Student: The target is bL9, a protein of the large ribosomal subunit from Bacillota, or possibly one domain of it. The site of interest is a surface of strands, bordered by loops and the end of a helix.

The target sequence is: MKVVLLQDVKGKGKKDEIVSVSDGYARNYLFPRKLAAEADAKILNDIKNKEAAKARRIELEKQAARETAEKLQSLLVKITIQSGADGKLYGSVGTKDIAEALAAQHGVEIDKRKIVLDSPIKAYGTYTVDVKLYPEISGKLNVLVCG

The starting minibinder, 66 residues long, is: GGEENLSASERRRRRRERRIRRRILRVQIRALREEIPEARAKGNRRDARVLRRMLRKTKRQLKALQ

In silico complex, binder last:
């Protein structure tokens, strides 16, 4: 019979996987231990629909990330901060500062942990930083640090 | 065997990457051109000199891609 696994079962499959097993194994081992349930046509169809809905949601998320990546390329985030005589900052500009300025100036909300900086910015200049918008999708953001 | 020059899809990807890089540089140039007169108007001559240096560097980078 076909069963849906309710948790990982060694040698049979992983949670939520549909597998064919002997009737005896299902009835005498899997069902009593709540390791699986019988996969009738309704359950199989529900799982198929859940998987299709997940795939559509992922594709929508990817599309939104690509649109954000295109938008970011045309934006400039300006961060005004004081420096010493040589253009070195008294402090630094980190991902939090960039995220806050991006939101305030352009209305784009990005988690600061998605902004890629090797180290805090410590000098005036123009910078292009990568923004991790989705797995395998990155945007490029222009940052101007000036006085 | 022999290594071809870039495939058609690889050539398209590299052209797109160059177009993106040029767009980024143009945004940076426009921003620097707007900021230099603002720094001068505030009397920040040091900032204006730094911004002009950055503008020249950014223009050279753009020319190198063209």
């Amino acid at each position: 019979m076909k069963v849906v696994l309710l948790q990982d079962v060694k040698g049979k499959g992983k949670k939520d996987e549909i597998v064919s097993v002997s009737d005896g194994y299902a009835r005498n081992y899997l069902f009593p231990r709540k390791l699986a349930a019988e996969a009738d046509a309704k359950i199989l169809n529900d799982i198929k629909n859940k998987e299709a809905a997940k795939a559509r949601r992922i594709e929508l998320e990817k599309q939104a990330a690509r649109e954000t990546a295109e938008k970011l390329q045309s934006l400039l985030v300006k961060i005004t901060i004081q420096s010493g005589a040589d253009g070195k900052l008294y402090g630094s500009v980190g991902t939090k500062d960039i995220a806050e300025a991006l939101a305030a100036q352009h209305g784009v909300e990005i988690d600061k942990r998605k902004i890629v900086l090797d180290s805090p910015i410590k000098a005036y200049g123009t910078y292009t930083v990568d923004v991790k918008l989705y797995p395998e999708i990155s945007g490029k953001l222009n940052v101007l640090v000036c006085g | 065997g022999g290594e071809e020059n870039l495939s058609a899809s690889e050539r398209r990807r590299r052209r797109r990457e160059r177009r993106i890089r040029r767009r980024i540089l143009r945004v940076q140039i426009r921003a620097l051109r707007e900021e230099i007169p603002e720094a001068r108007a505030k009397g920040n001559r040091r900032d204006a000199r730094v911004l002009r240096r950055m503008l020249r560097k950014t223009k050279r980078q753009l020319k190198a891609l063209q």

How are the mutants compared?

Tutor: Computation decides whether a change helps, harms or preserves binding, so the structures and outcomes are all predictions rather than measurements. Each mutant is made from the best design so far, the parent, and compared with it.

Student: What does Q28L do in the binder's first helix?

Tutor: Q28L ranks lower than the parent. It replaces a polar amide with a hydrocarbon side chain, but neither design has a reliable placement on the target, so contacts cannot explain the drop.

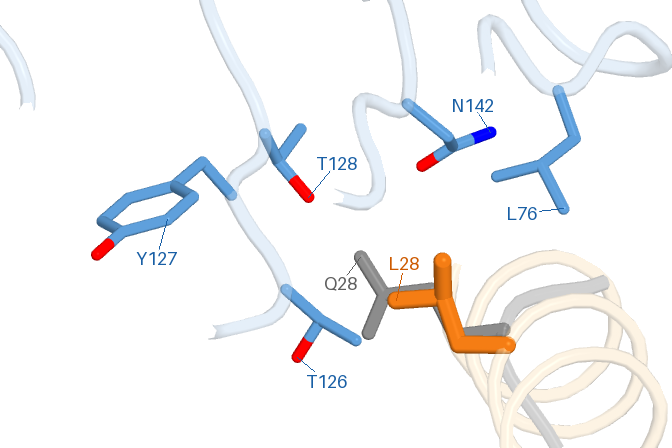
Q28L near target Leu76, Thr126, Tyr127, Thr128 and Asn142, with the old side chain gray, the new one orange and target residues blue. Each close-up shows one of several predicted models, with close polar atoms joined by dashes; some don't hold up in repeat predictions, and the text doesn't count them.

Student: And E35D, further along that helix?

Tutor: E35D is predicted to be deleterious. Aspartate keeps the charge but has less reach and suits helices less well. Either might matter, though neither design docks convincingly.

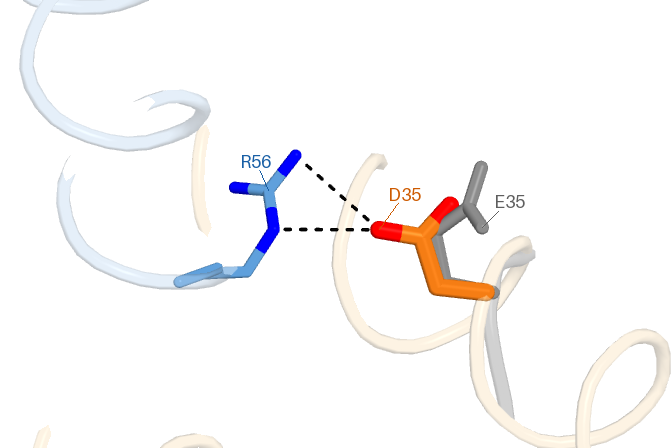
E35D near target Arg56, with the old binder laid onto the new pose.

Student: What about L32Y?

Tutor: L32Y underperforms in silico. This first-helix position trades an aliphatic side chain for a larger aromatic one. With both poses uncertain, the cause stays open.

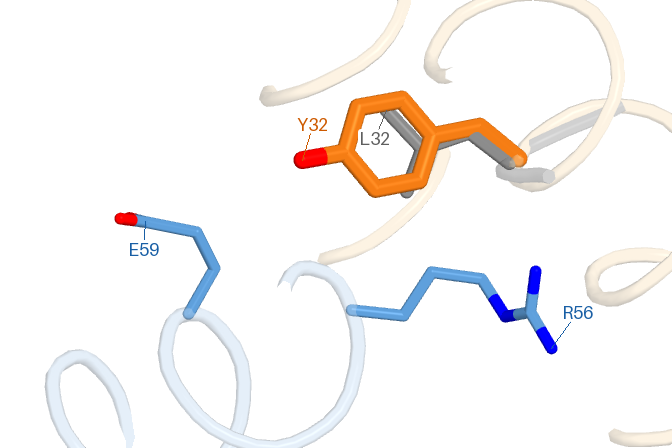
L32Y near target Arg56 and Glu59, with the old binder overlaid on the new pose.

Student: How does I24R fare?

Tutor: I24R is inferior by the score. It adds a long, positive side chain to the already arginine-rich first helix, and there are no trustworthy contacts before or after.

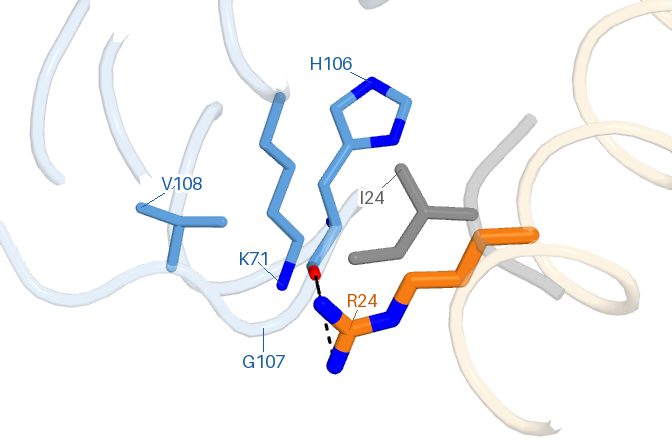
I24R near target Lys71, His106, Gly107 and Val108, with the old binder laid onto the new pose.

Student: What happens with R46Y, in the second helix?

Tutor: R46Y is predicted to be neutral. Unlike the parent, the mutant has a defined pose, in which Tyr46 lies against the target's Ala85, Asp86 and Gly87 and hydrogen-bonds to their backbone. These contacts bring no clear advantage, so the starting design remains the parent.

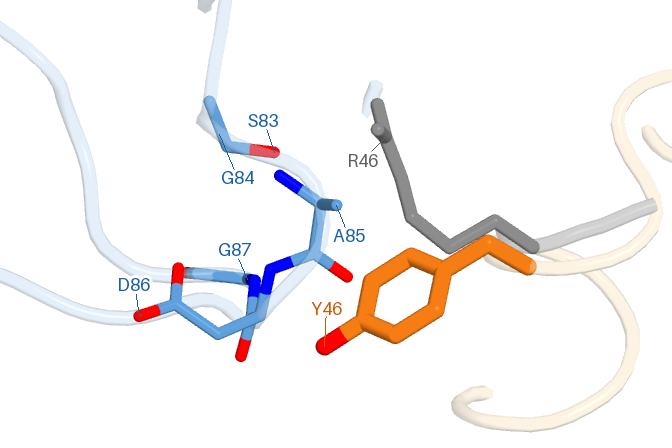
R46Y beside the target stretch from Ser83 to Gly87.

Student: What does I24N give?

Tutor: I24N ranks lower. A polar amide replaces the branched hydrocarbon, and the binder's placement stays unresolved, leaving no contacts to interpret.

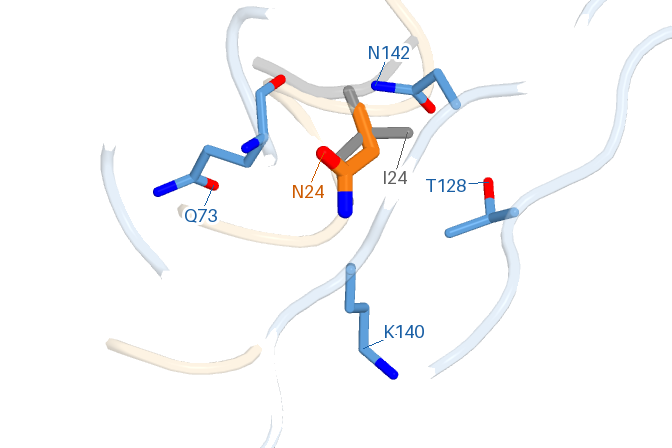
I24N with target Gln73, Thr128, Lys140 and Asn142.

Student: And I24S?

Tutor: I24S outperforms the parent in silico by a wide margin. The binder now takes a credible pose, with Ser24 just grazing the target's Gln73, Thr128, Lys140 and Asn142. Such light contact suggests that serine helps by being small, letting the helix approach where isoleucine, arginine and asparagine do not fit. This mutant becomes the parent.

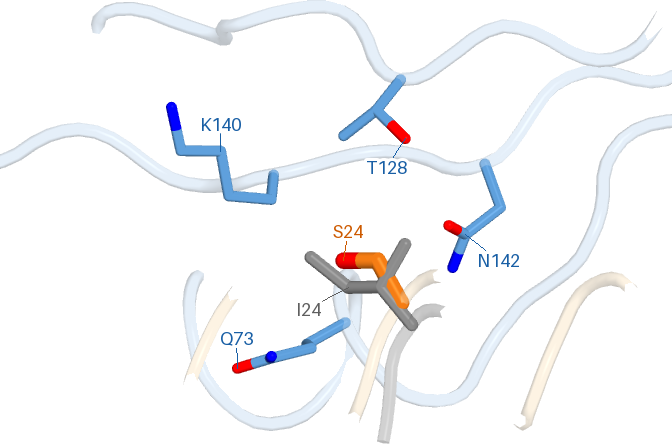
I24S among target Gln73, Thr128, Lys140 and Asn142.

Student: How does R46L compare with that parent?

Tutor: R46L is predicted to be strongly deleterious. Binder Arg46 hydrogen-bonds to the target's Ser83 and the backbone of Gly84, whereas leucine only rests against target Ala85. Binder Met54 also loses its packing against target Tyr124. This loop may prefer a long hydrogen-bond donor, which would fit the earlier tolerance of tyrosine.

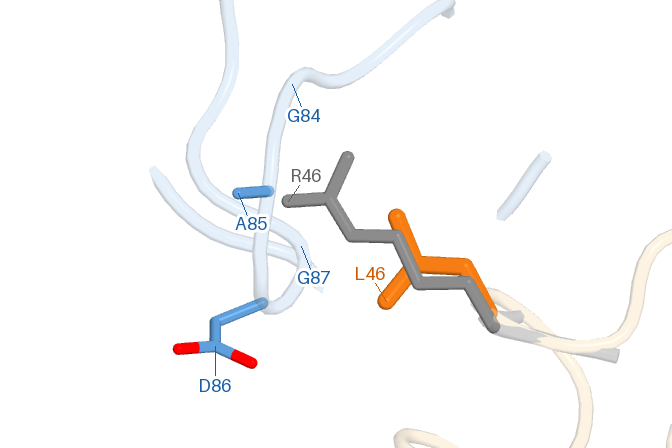
R46L near target Gly84 to Gly87, with the old binder overlaid on the new pose.

Student: What about I20V, in the first helix?

Tutor: I20V ranks about level with the parent and is not kept. Valine retains the backbone hydrogen bond to target Gln73 and the packing against Lys140, but no longer packs against Gln73. That contact from isoleucine's extra carbon appears dispensable.

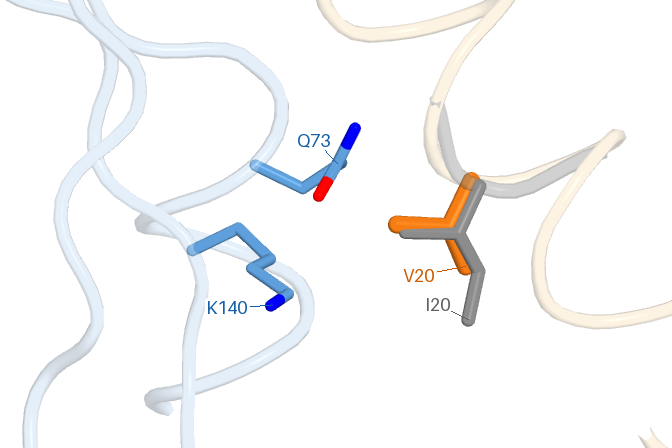
I20V beside target Gln73 and Lys140.

Student: What does S24T do?

Tutor: S24T is neutral by the score, so serine stays. Threonine packs against target Asn142, which serine only brushes, while binder Ile20 loses its backbone hydrogen bond to target Gln73. There seems to be room for an added methyl group, with gain and loss perhaps cancelling.

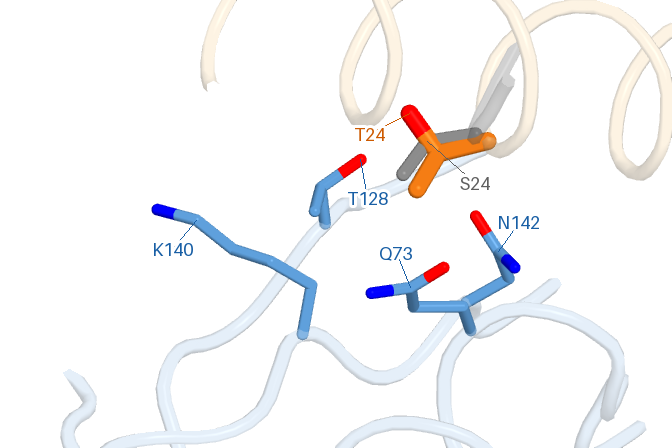
S24T with target Gln73, Thr128, Lys140 and Asn142.

Student: And S24L?

Tutor: S24L ranks far lower. Serine's light contacts give way to a complex with no dependable arrangement. Leucine is probably too bulky for a spot where the helix passes so close to the target.

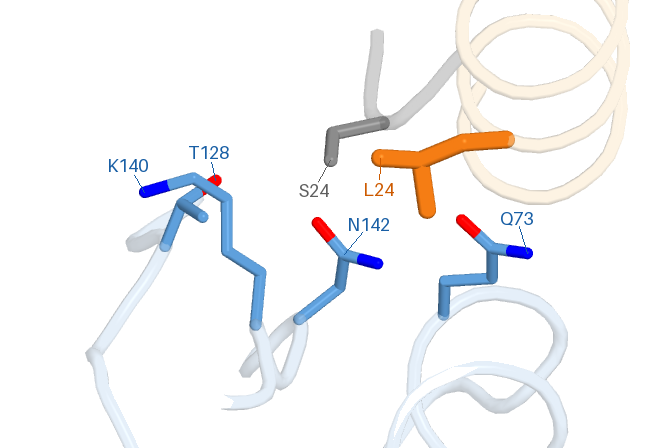
S24L near target Gln73, Thr128, Lys140 and Asn142.

Student: What happens with T58D, in the second helix?

Tutor: T58D is predicted to be beneficial. Threonine scarcely reaches the target's Thr126, while aspartate forms a hydrogen bond with it. A carboxylate is a good acceptor for a hydroxyl, and the bond plausibly anchors the second helix to the strand. Asp58 joins Ser24 in the parent.

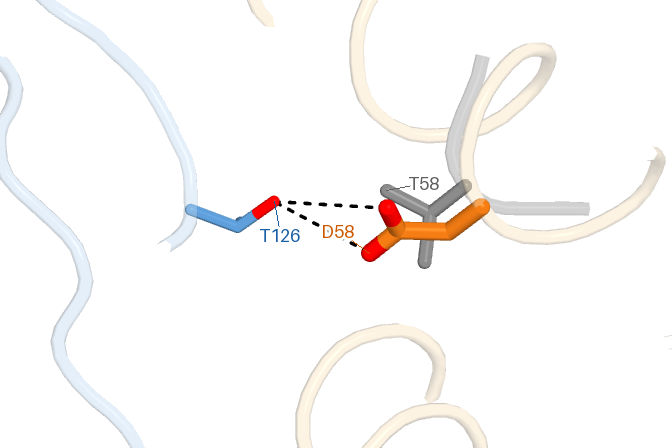
T58D beside target Thr126.

Student: How does V27I fare, back in the first helix?

Tutor: V27I underperforms in silico. Valine sits against the target's Ser74 and Asn142, and isoleucine keeps both while adding Leu76. Binder Ser24 also gains a hydrogen bond to target Asn142, and binder Glu35 gains packing against target Leu144. The contacts do not explain the decline, and they show that a design can touch more without ranking higher.

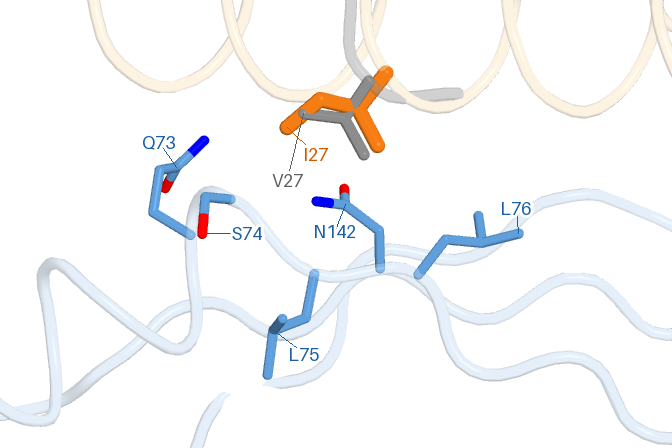
V27I with target Gln73 to Leu76 and Asn142.

Student: What about R23L, a turn earlier?

Tutor: R23L is far inferior by the score. Arginine forms a salt bridge with target Glu70 and lies against Gln73. Leucine preserves the packing but cannot pair with the charge. The lost bridge is the likely cause, and a new contact between binder Arg46 and target Ala85 does not make up for it.

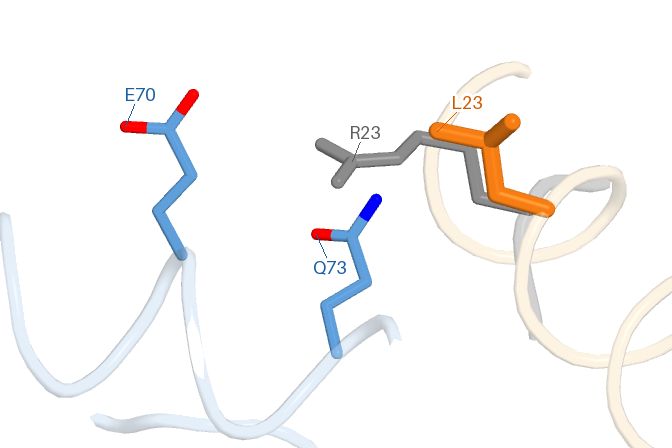
R23L beside target Glu70 and Gln73.

Student: And E35H?

Tutor: E35H is predicted to be highly deleterious. Glutamate both packs against target Lys78 and forms a salt bridge with it. Histidine keeps the packing, swaps the bridge for a hydrogen bond and also touches target Leu144. Elsewhere, binder Ser24 gains a hydrogen bond to target Asn142, and binder Arg46 meets target Ala85. The negative charge seems to matter more than these additions. Since aspartate ranks lower in the starting design, glutamate's length or helix preference may count too.

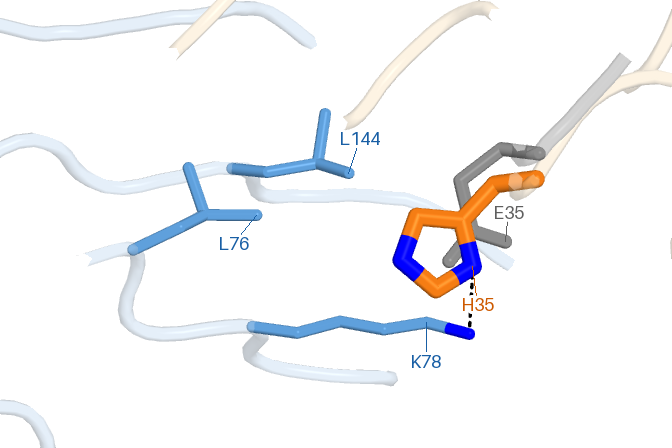
E35H with target Leu76, Lys78 and Leu144.

Student: What does V27L give?

Tutor: V27L ranks far below the parent. Valine's fit against target Ser74 and Asn142 is replaced by an uncertain pose. Taken with the isoleucine result, this suggests limited space, where an extra carbon costs something and moving the branch outward costs much more.

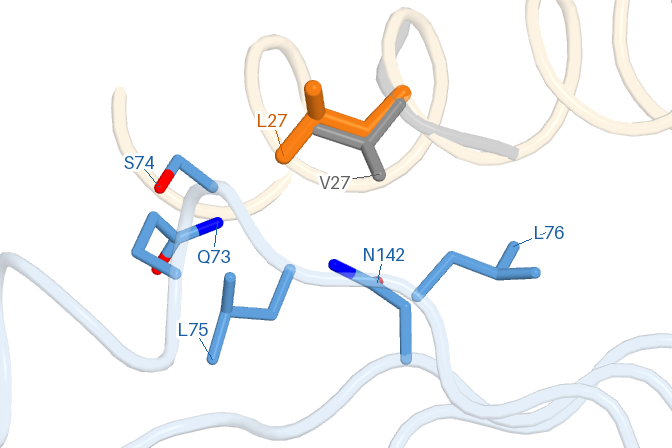
V27L near target Gln73 to Leu76 and Asn142, with the mutant laid onto the parent's pose.

Student: How about Q28Y?

Tutor: Q28Y is superior by the score. Glutamine hydrogen-bonds to the target's Thr126, Thr128 and Asn142, and packs against Thr126 and Asn142. Tyrosine keeps that packing and extends it to Leu76, while its hydrogen bonds go to Thr128 and to the backbone of target Tyr127, Thr128 and Val143.

Other binder residues adjust as well. Ser24 gains a hydrogen bond to target Asn142, Val27 reaches target Leu76 and Arg46 meets target Ala85, while Leu32 loses contact with target Thr126. A broad ring tipped with a hydroxyl probably suits strands that offer both a packing surface and polar backbone groups. Leucine, tried in the starting design, could serve only the former. Tyr28 is carried into the parent.

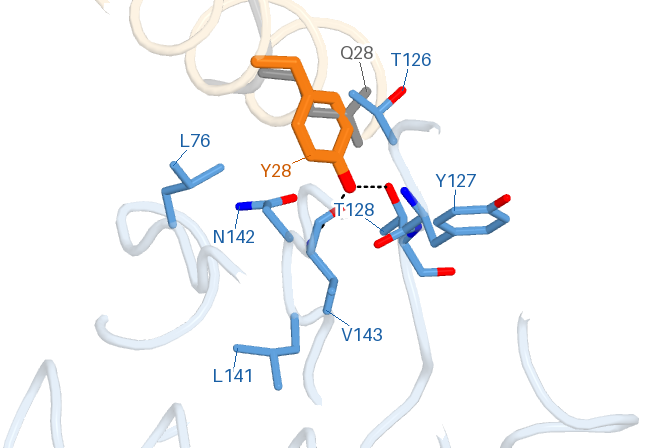
Q28Y with target Leu76, Thr126 to Thr128 and Leu141 to Val143.

Student: What does L32P do?

Tutor: L32P underperforms severely in silico. Leucine lies against target Leu144, but with proline the binder cannot be placed reliably. Proline lacks the backbone NH that a helix needs, so it probably distorts the first helix as well as removing a hydrophobic contact.

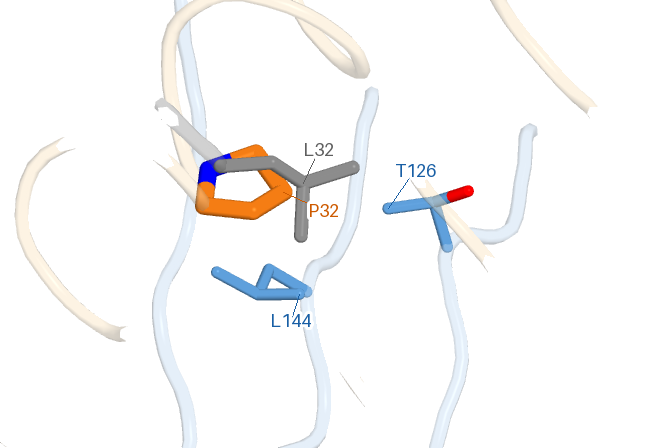
L32P near target Thr126 and Leu144.

Student: And S24N?

Tutor: S24N is predicted to be strongly deleterious. In this parent, serine hydrogen-bonds to the target's Gln73 and Asn142, whereas the mutant has no convincing pose. Asparagine can also form hydrogen bonds, so polarity alone seems insufficient. Its size and shape are the likelier problem.

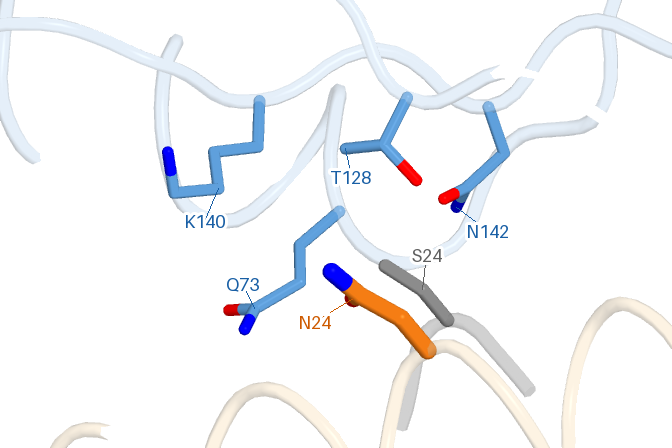
S24N among target Gln73, Thr128, Lys140 and Asn142.

Student: Which design is best overall?

Tutor: The one carrying I24S, T58D and Q28Y. It ranks far higher than the start, and its interface is predicted with confidence, though whether it really binds is unknown.

Its sequence is: GGEENLSASERRRRRRERRIRRRSLRVYIRALREEIPEARAKGNRRDARVLRRMLRKDKRQLKALQ

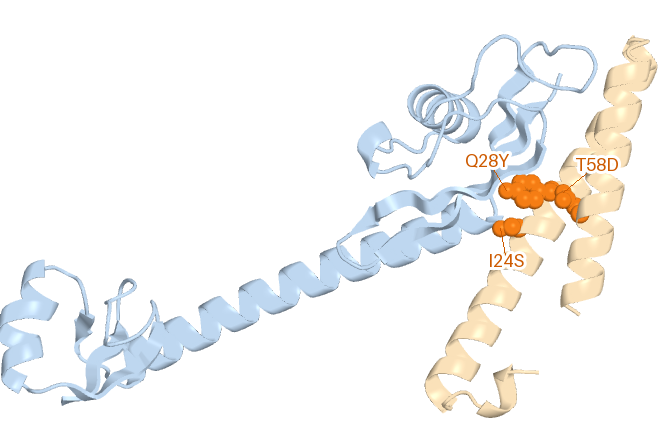
The whole final complex, with the target pale blue, the binder pale orange and the side chains that differ from the start as orange spheres.

Student: So what does this target want from a binder?

Tutor: The predictions favor a first helix that lies close to the target's strands. Binder position 24 needs a small hydroxyl-bearing residue facing target Gln73 and Asn142, with serine and threonine about equal where compared. At position 28, tyrosine is favored for combining packing with hydrogen bonds to the strand backbone. Around it, compact Val27 and Ala31 meet target Leu76, and Leu32 covers target Leu144. Position 20 accepts isoleucine or valine.

Complementary charges flank this core, with binder Arg23 paired to target Glu70 and binder Glu35 to target Lys78. On the second helix, the predictions favor Asp58 as an acceptor for target Thr126, and a long polar side chain such as Arg46 beside the target's Ala85 loop. Binder Val50 and Met54 pack against target Tyr124, although they, like Ala31, are untested by any change.

The predictions disfavor anything larger than threonine at position 24, isoleucine or leucine at 27, leucine at 28 or 46, proline or tyrosine at 32, aspartate at 35, and giving up either salt bridge, even when other contacts appear in exchange.